How does a small protein grip a surface that mixes exposed backbone, oily side chains and acidic groups? Backbone needs hydrogen-bond partners, hydrophobic patches need a matching shape, and charges are costly to take out of water. That was the problem posed by an SCP domain-containing protein from Rhizoctonia solani.

The target sequence was: MRQLSYASIFISSLATSACATPLSPVHTYTIRQENDYSDAHNSFRAQHGADGLTWSAELEAKAQNWANGCIFEHGSTGENLAAGTGDFSAAAAVKLWTDEIDQYDPNNPQPSHFTQVVWKSTTQLGCAVARCPAGTIYQEAESSYHVCEYAPPGNVIGEFPENVQK

The starting design, a minibinder of 64 residues, was: MERRYRLESREEAEALSEALRKGLDHPLAKEVAEAIKSGWQVHIWRFYYDEDDEGDVYEVILTR

Folding the sequences together gives this model.
């Protein structure tokens, strides 16, 4: 009658308490996603003369709330969006954005995902991913929907020379 | 193999997003639907300029 209570007791007390000091499954997932976005941003920013971004739980919550809506639209300024079918990781999303460096001309600067990623005066980052079912972003397929929020927002017209180093 | 399509207005971006979501008869949305069925990965990204959303940019990337 009460067999599940027996299982909970033996699970918590024994097997992996010393090895299970890792964060909770939800906390572990959140920390791993944060690192994937932060590491990709900050490694790339270091190559382009920009200081590392500090992770913001407030921007992360904003990004998660927006991503969970599964509507491929901007919710605010200072925001990078990407959605993809199949396996589409945080690192792959950031790489998709930073690959736009090939299109950047310092003599005729144009805004892009790359320019927001490396925007020198941006100091904070928060990102999230949602799994969006078929019929939301793509009619035919489930997608991973990545949202990154940046503060202060970059891509300000007239400010590219001092904020973007190629 | 990669195909890349770029939209440069908010109206075009919103029309494509709706067509992708609802499976509407939009040329690029139909191409995306066929690509998914044929095993391509599809990625879309979007940002807008800080000038009141007038400079919205939307790209669709098909890879195989």
């Amino acid at each position: 009658m009460r067999q599940l209570s027996y299982a909970s007791i033996f699970i918590s007390s024994l097997a992996t308490s010393a090895c299970a000091t890792p964060l909770s499954p939800v906390h572990t997932y959140t920390i791993r996603q944060e690192n994937d976005y932060s590491d990709a941003h900050n490694s790339f920013r270091a190559q382009h003369g920009a200081d590392g971004l500090t992770w913001s739980a407030e921007l992360e919550a904003k990004a998660q709330n927006w991503a969970n809506g599964c509507i491929f639209e901007h919710g605010s300024t200072g925001e990078n969006l990407a959605a993809g079918t199949g396996d589409f990781s945080a690192a792959a999303a950031v790489k998709l954005w930073t690959d736009e460096i090939d299109q950047y001309d310092p003599n005729n600067p144009q805004p892009s995902h790359f320019t927001q990623v490396v925007w020198k005066s941006t100091t904070q980052l928060g990102c999230a991913v949602a799994r969006c079912p078929a019929g939301t972003i793509y009619q035919e397929a489930e997608s991973s929907y990545h949202v990154c929020e940046y503060a202060p927002p970059g891509n300000v017209i007239g400010e590219f020379p001092e904020n973007v180093q190629k | 193999m990669e195909r890349r399509y770029r939209l440069e207005s908010r109206e075009e971006a919103e029309a494509l997003s709706e067509a992708l979501r609802k499976g509407l008869d939009h040329p690029l949305a139909k191409e995306v639907a066929e690509a998914i069925k044929s095993g391509w990965q599809v990625h879309i990204w979007r940002f807008y300029y800080d000038e009141d959303d007038e400079g919205d940019v939307y790209e669709v990337i098909l890879t195989r």

Every structure and outcome here was predicted by computation, and none came from an assay.

In the starting model, the binder's second strand paired with target backbone at L81, A83 and T85, while its helices met the target loop from T136 to A141. Each variant was made from the best design so far and compared with it.

We began with R46→N + E51→P. Binder R46, in the second strand, lay against target F72 and H74 and hydrogen-bonded to the F72 backbone, while loop residue E51 had no steady partner. The pair was predicted to reduce affinity and was dropped. No reliable pose emerged, so losing arginine's reach and stiffening the loop both remained possible causes.

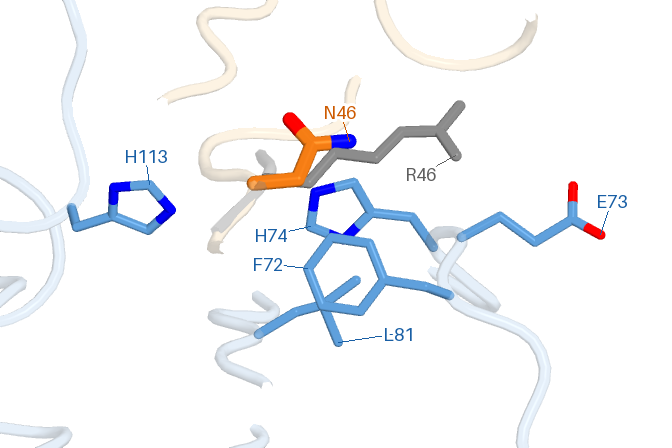
R46→N is shown near target F72, H74, L81 and H113, with the old side chain gray, the new one orange and target residues blue. Each close-up shows one of several predicted models, with close polar atoms joined by dashes; the text counts only contacts that most of the models share.

Next came I36→V + E51→D. Binder I36, in the second helix, nestled against target T85, Y138 and A141, and E51 made no lasting contact. Predicted association was disfavored relative to the starting design, which stayed. The variant could not be placed with confidence. Valine may have underfilled the patch, but the mutations were not separated.

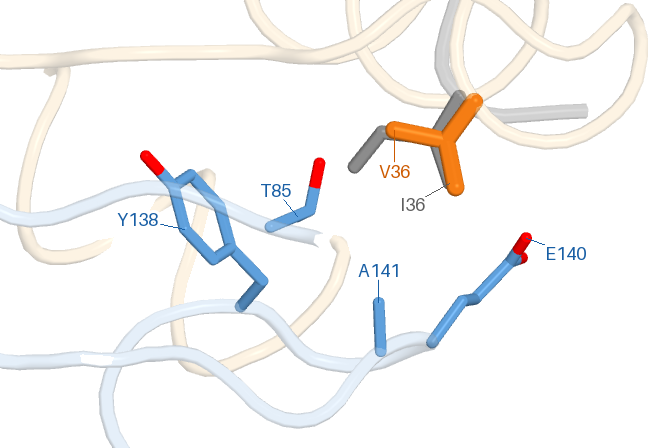
I36→V is shown with target T85, Y138, E140 and A141.

Y49→L replaced a second-strand residue that rested on target P111. The binder showed roughly equal predicted affinity, and tyrosine was retained. Leucine still reached P111, although some contacts elsewhere were lost, suggesting that either side chain could cover the proline.

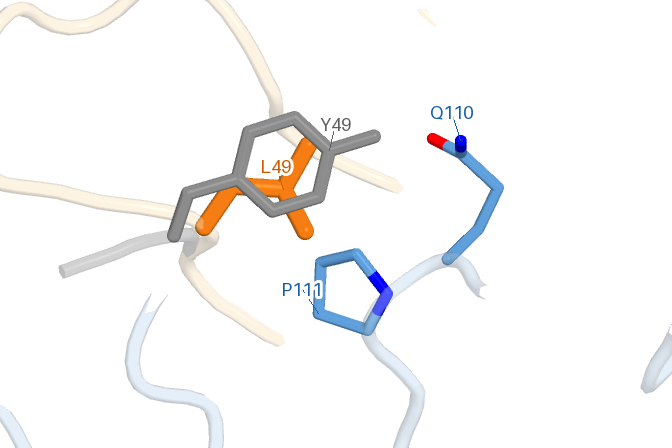
Y49→L is shown beside target Q110 and P111.

Then came H43→V + Y58→F. Binder H43, in the second strand, sat against target G84, F88 and L96, and Y58, in the third, touched target F72. Predicted affinity rose sharply, and both mutations were carried forward. The new residues kept the same partners, while binder Q41 gained a hydrogen bond to the target's T85 backbone. Valine favors strands and plausibly suited this oily patch better than polar histidine, and phenylalanine shed a hydroxyl. Neither could be credited alone.

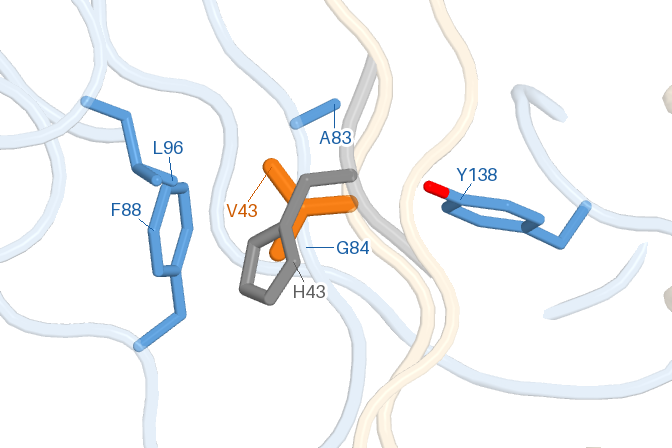
H43→V is shown among target A83, G84, F88, L96 and Y138.

W40→S altered a binder loop residue that only grazed target T85. It was computed to be an affinity-reducing change and was set aside. Serine grazed T85 too, and the backbone of binder F47 gained a hydrogen bond to target H113, so the contacts did not explain the loss. Perhaps tryptophan supported the binder's own fold.

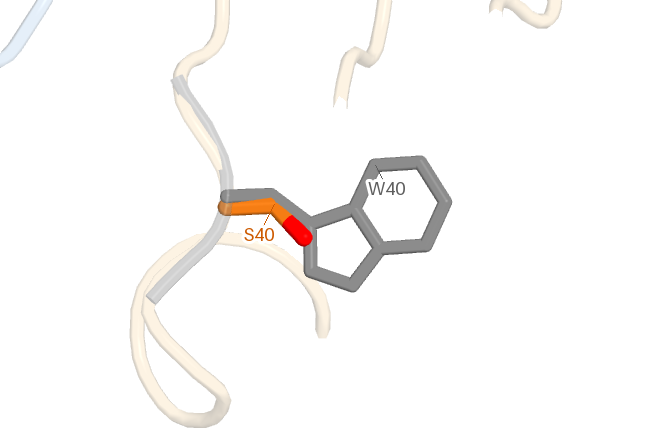
W40→S is shown with no target residue close enough to draw.

Q41→D + V43→I changed nearby positions in the second strand. Binder Q41 hydrogen-bonded to target backbone at T85 and D87, and V43 covered target G84, F88 and L96. Modelled association was strongly disfavored, and neither mutation was kept. Aspartate merely brushed target T85 and G86, while isoleucine lost G84. Aspartate's side chain cannot donate hydrogen bonds as glutamine's does, a likely liability, though isoleucine may have contributed.

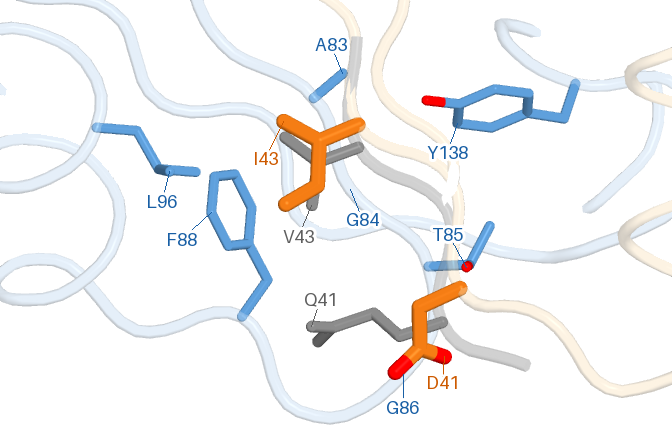
Q41→D + V43→I is shown with target G84, T85, G86, F88 and L96.

L20→F enlarged a first-helix residue whose backbone bonded to that of target Q139. The binder showed a large loss in predicted affinity, so leucine stayed. The backbone bond survived, leaving no clear explanation at the interface. The ring may have fitted poorly within the binder.

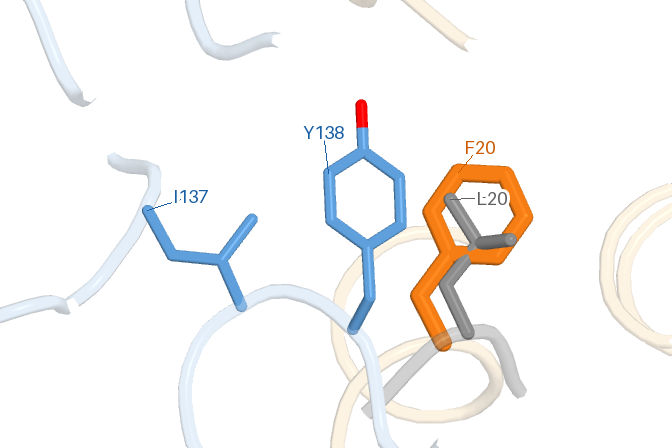
L20→F is shown near target I137 and Y138.

In V43→P + F47→L, the outgoing valine touched target G84, F88 and L96, and the phenylalanine, further along the same strand, touched target P111, S112, H113 and N155. Predicted affinity fell steeply, and the pair was discarded. There was no dependable pose. Proline tends to disrupt strands, and leucine lacks a broad aromatic face, so either could have been responsible.

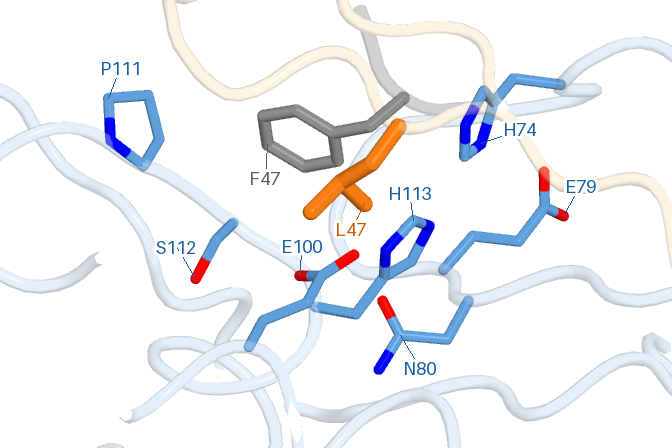
F47→L is shown laid onto the earlier design's pose, near target H74, P111, S112 and H113.

Y48→D + E59→D followed. By then, binder Y48 in the second strand leaned only on target H74, and E59 in the third had no steady contact. The pair was predicted to enhance affinity and gave the new best design so far. D48 kept the H74 contact and added a hydrogen bond to it through its own backbone, while D59 lay near the like charge of target E100. A better fit at H74 may have outweighed that repulsion, but neither mutation was tested alone.

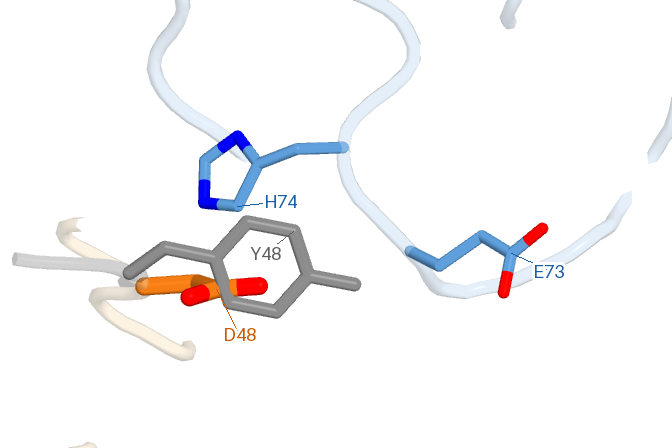
Y48→D is shown beside target E73 and H74.

K37→R changed a second-helix residue with no stable target partner. Predicted association was on par with the best design so far, and lysine remained. Arginine formed a salt bridge with target E140, but such bridges often gain little when water competes for both charges, as it may have here.

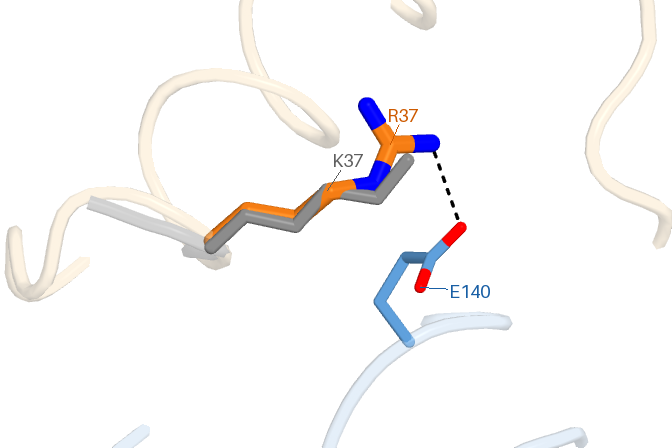
K37→R is shown with target E140.

In R46→N + D59→I, the outgoing arginine touched target F72 and bonded through its backbone to target H113, while the aspartate sat near target E100. The binder showed a large loss in computed affinity, and the pair was dropped. N46 kept those contacts and added a hydrogen bond to target H74, while I59 scarcely reached E100. The contacts did not account for the loss, although R46→N had now appeared in two unfavorable pairs.

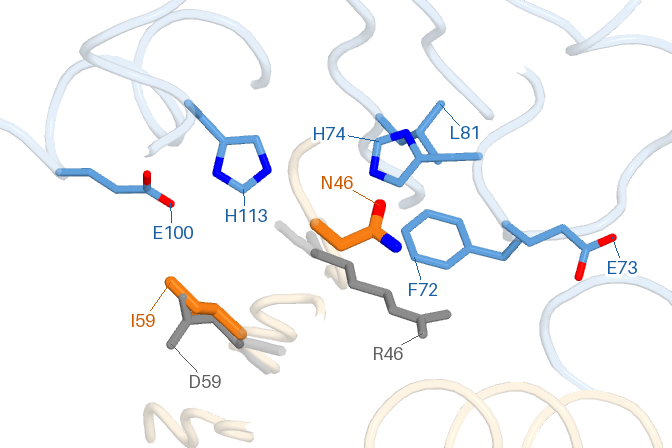
R46→N + D59→I is shown with target F72, H74, L81, E100 and H113.

Q41→I replaced the binder amide that bonded to target backbone at T85 and D87. Predicted affinity fell a long way, so glutamine stayed. Isoleucine only skimmed T85, and new polar contacts elsewhere did not compensate. Like aspartate earlier, it had no side-chain donor, which suggested that glutamine's hydrogen bonds mattered.

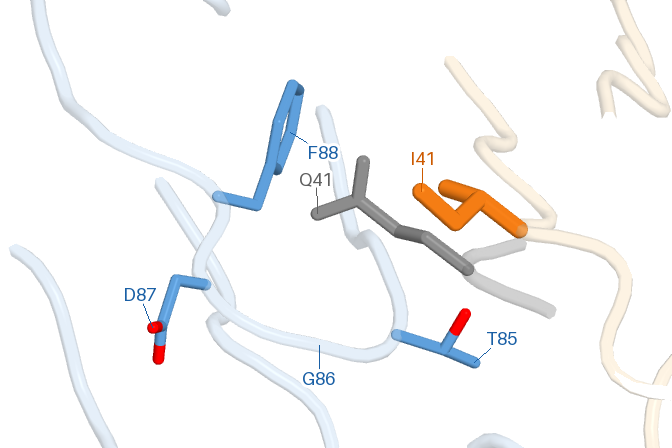
Q41→I is shown beside target T85, G86, D87 and F88.

Then came R46→H + D48→Y. Binder R46 contacted target F72 and H113, and D48 both touched and bonded to target H74. This was modelled as an affinity-reducing change and was not kept. H46 retained its partners and added H74, while Y48 touched H74 without the backbone bond. That fitted a preference for aspartate at 48, arginine at 46, or both.

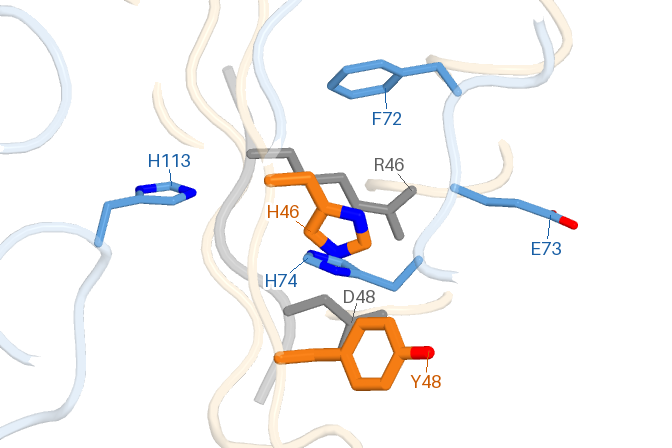
R46→H + D48→Y is shown with target F72, E73, H74 and H113.

L20→A + I44→K involved the first helix and the second strand. Binder L20 shared a backbone bond with target Q139, while I44 paired with the target's A83 backbone and pressed against its F72 and Y138. Predicted association was heavily disfavored, and the design stayed as it was. No trustworthy pose was found. A charge in that hydrophobic setting was probably costly, though alanine could also have loosened the helix's packing.

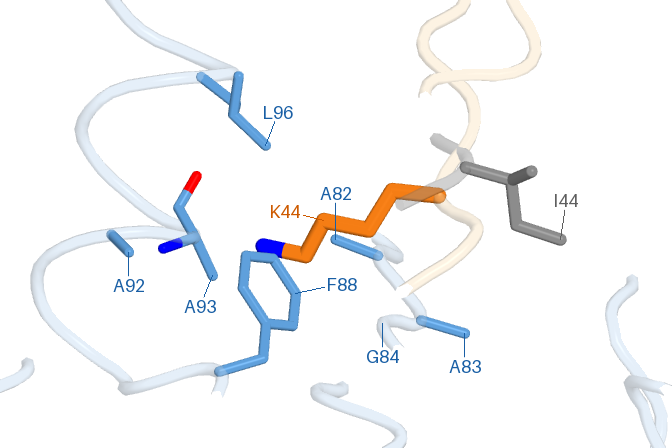
I44→K is shown laid onto the earlier design's pose, near target A82, A83, G84, F88 and L96.

In G23→R + F47→V, the outgoing loop glycine barely reached target Q139, and the phenylalanine covered target P111, S112 and H113. The binder showed a loss in expected affinity, and neither mutation went forward. R23 lay against Q139 and formed a salt bridge with target E140, while V47 lost P111. The smaller side chain may have cost more than the bridge returned, or the loop may have needed glycine's flexibility.

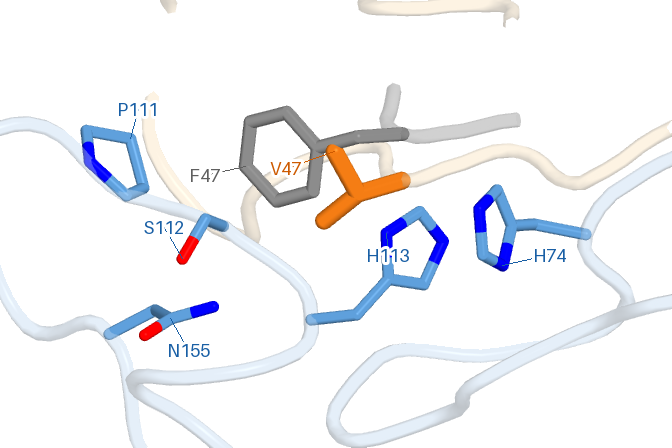
F47→V is shown among target H74, P111, S112, H113 and N155.

K22→T + V43→I changed a first-helix lysine that brushed target Q139 and the valine on target G84, F88 and L96. Predicted affinity stayed about level, and the pair was not adopted. Both positions kept their contacts. Isoleucine thus seemed tolerable at 43, pointing to Q41→D as the likelier problem when those two were combined.

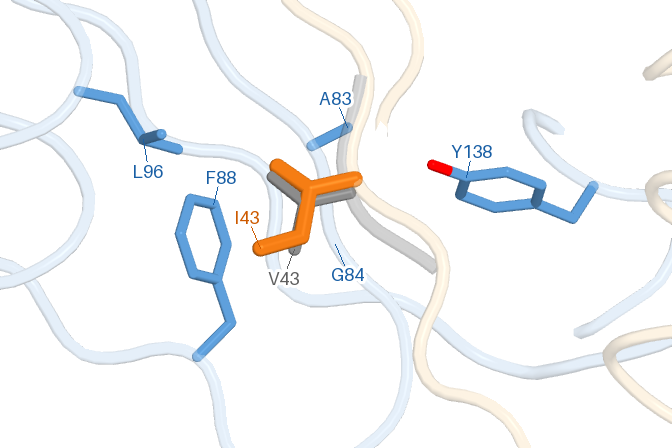
V43→I is shown with target A83, G84, F88, L96 and Y138.

W45→A removed a large second-strand side chain that lay against target A82, L96, W97 and H113 and hydrogen-bonded to target E100. It was predicted to be an affinity-enhancing change and was kept. Alanine touched that surface only lightly, but binder R6 gained a salt bridge with target E100, binder S17 bonded to the target's F72 backbone, and binder R46 settled against target H74. Tryptophan's bulk may have kept its neighbors from seating well, despite its own extensive contacts.

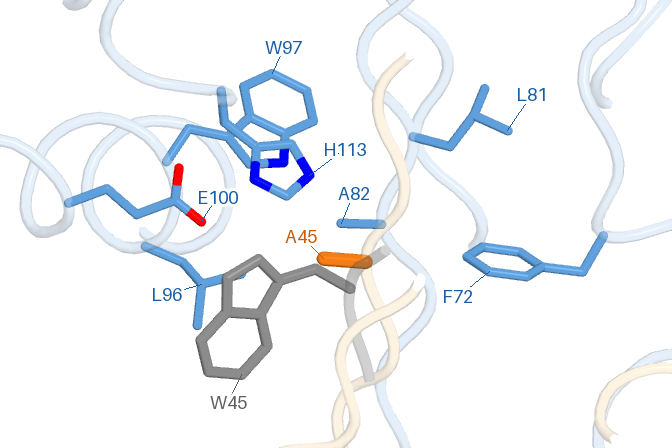
W45→A is shown among target A82, L96, W97, E100 and H113.

That variant was the overall best, carrying H43→V + W45→A + Y48→D + Y58→F + E59→D. Its interface was confidently modelled, and its predicted binding was far better than at the start.

Its sequence was: MERRYRLESREEAEALSEALRKGLDHPLAKEVAEAIKSGWQVVIARFDYDEDDEGDVFDVILTR

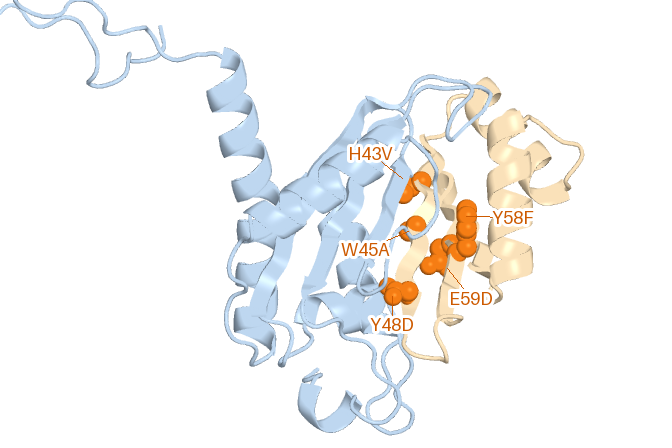
The final complex is shown with the target pale blue, the binder pale orange and the side chains that differ from the start as orange spheres.

So what did this target want? The predictions favored a binder strand, from position 41 to 49, laid closely along the target's exposed backbone. They favored a hydrogen-bond donor at 41, a branched hydrophobic residue at 43 against target F88 and L96, and a small residue at 45. On the weaker evidence of paired mutations, they also favored isoleucine at 44, arginine at 46, an aromatic ring at 47 and aspartate at 48 near target H74. Binder I36 against target Y138, and binder F58 against target F72, supported that strand.

The predictions argued against removing the donor at 41, enlarging binder L20 or shrinking binder W40, and more tentatively against proline at 43 or a charge at 44. Added salt bridges to target E140 brought no evident benefit. Overall, they favored side chains that seemed to let the whole strand fit, even when that meant giving up a large contact.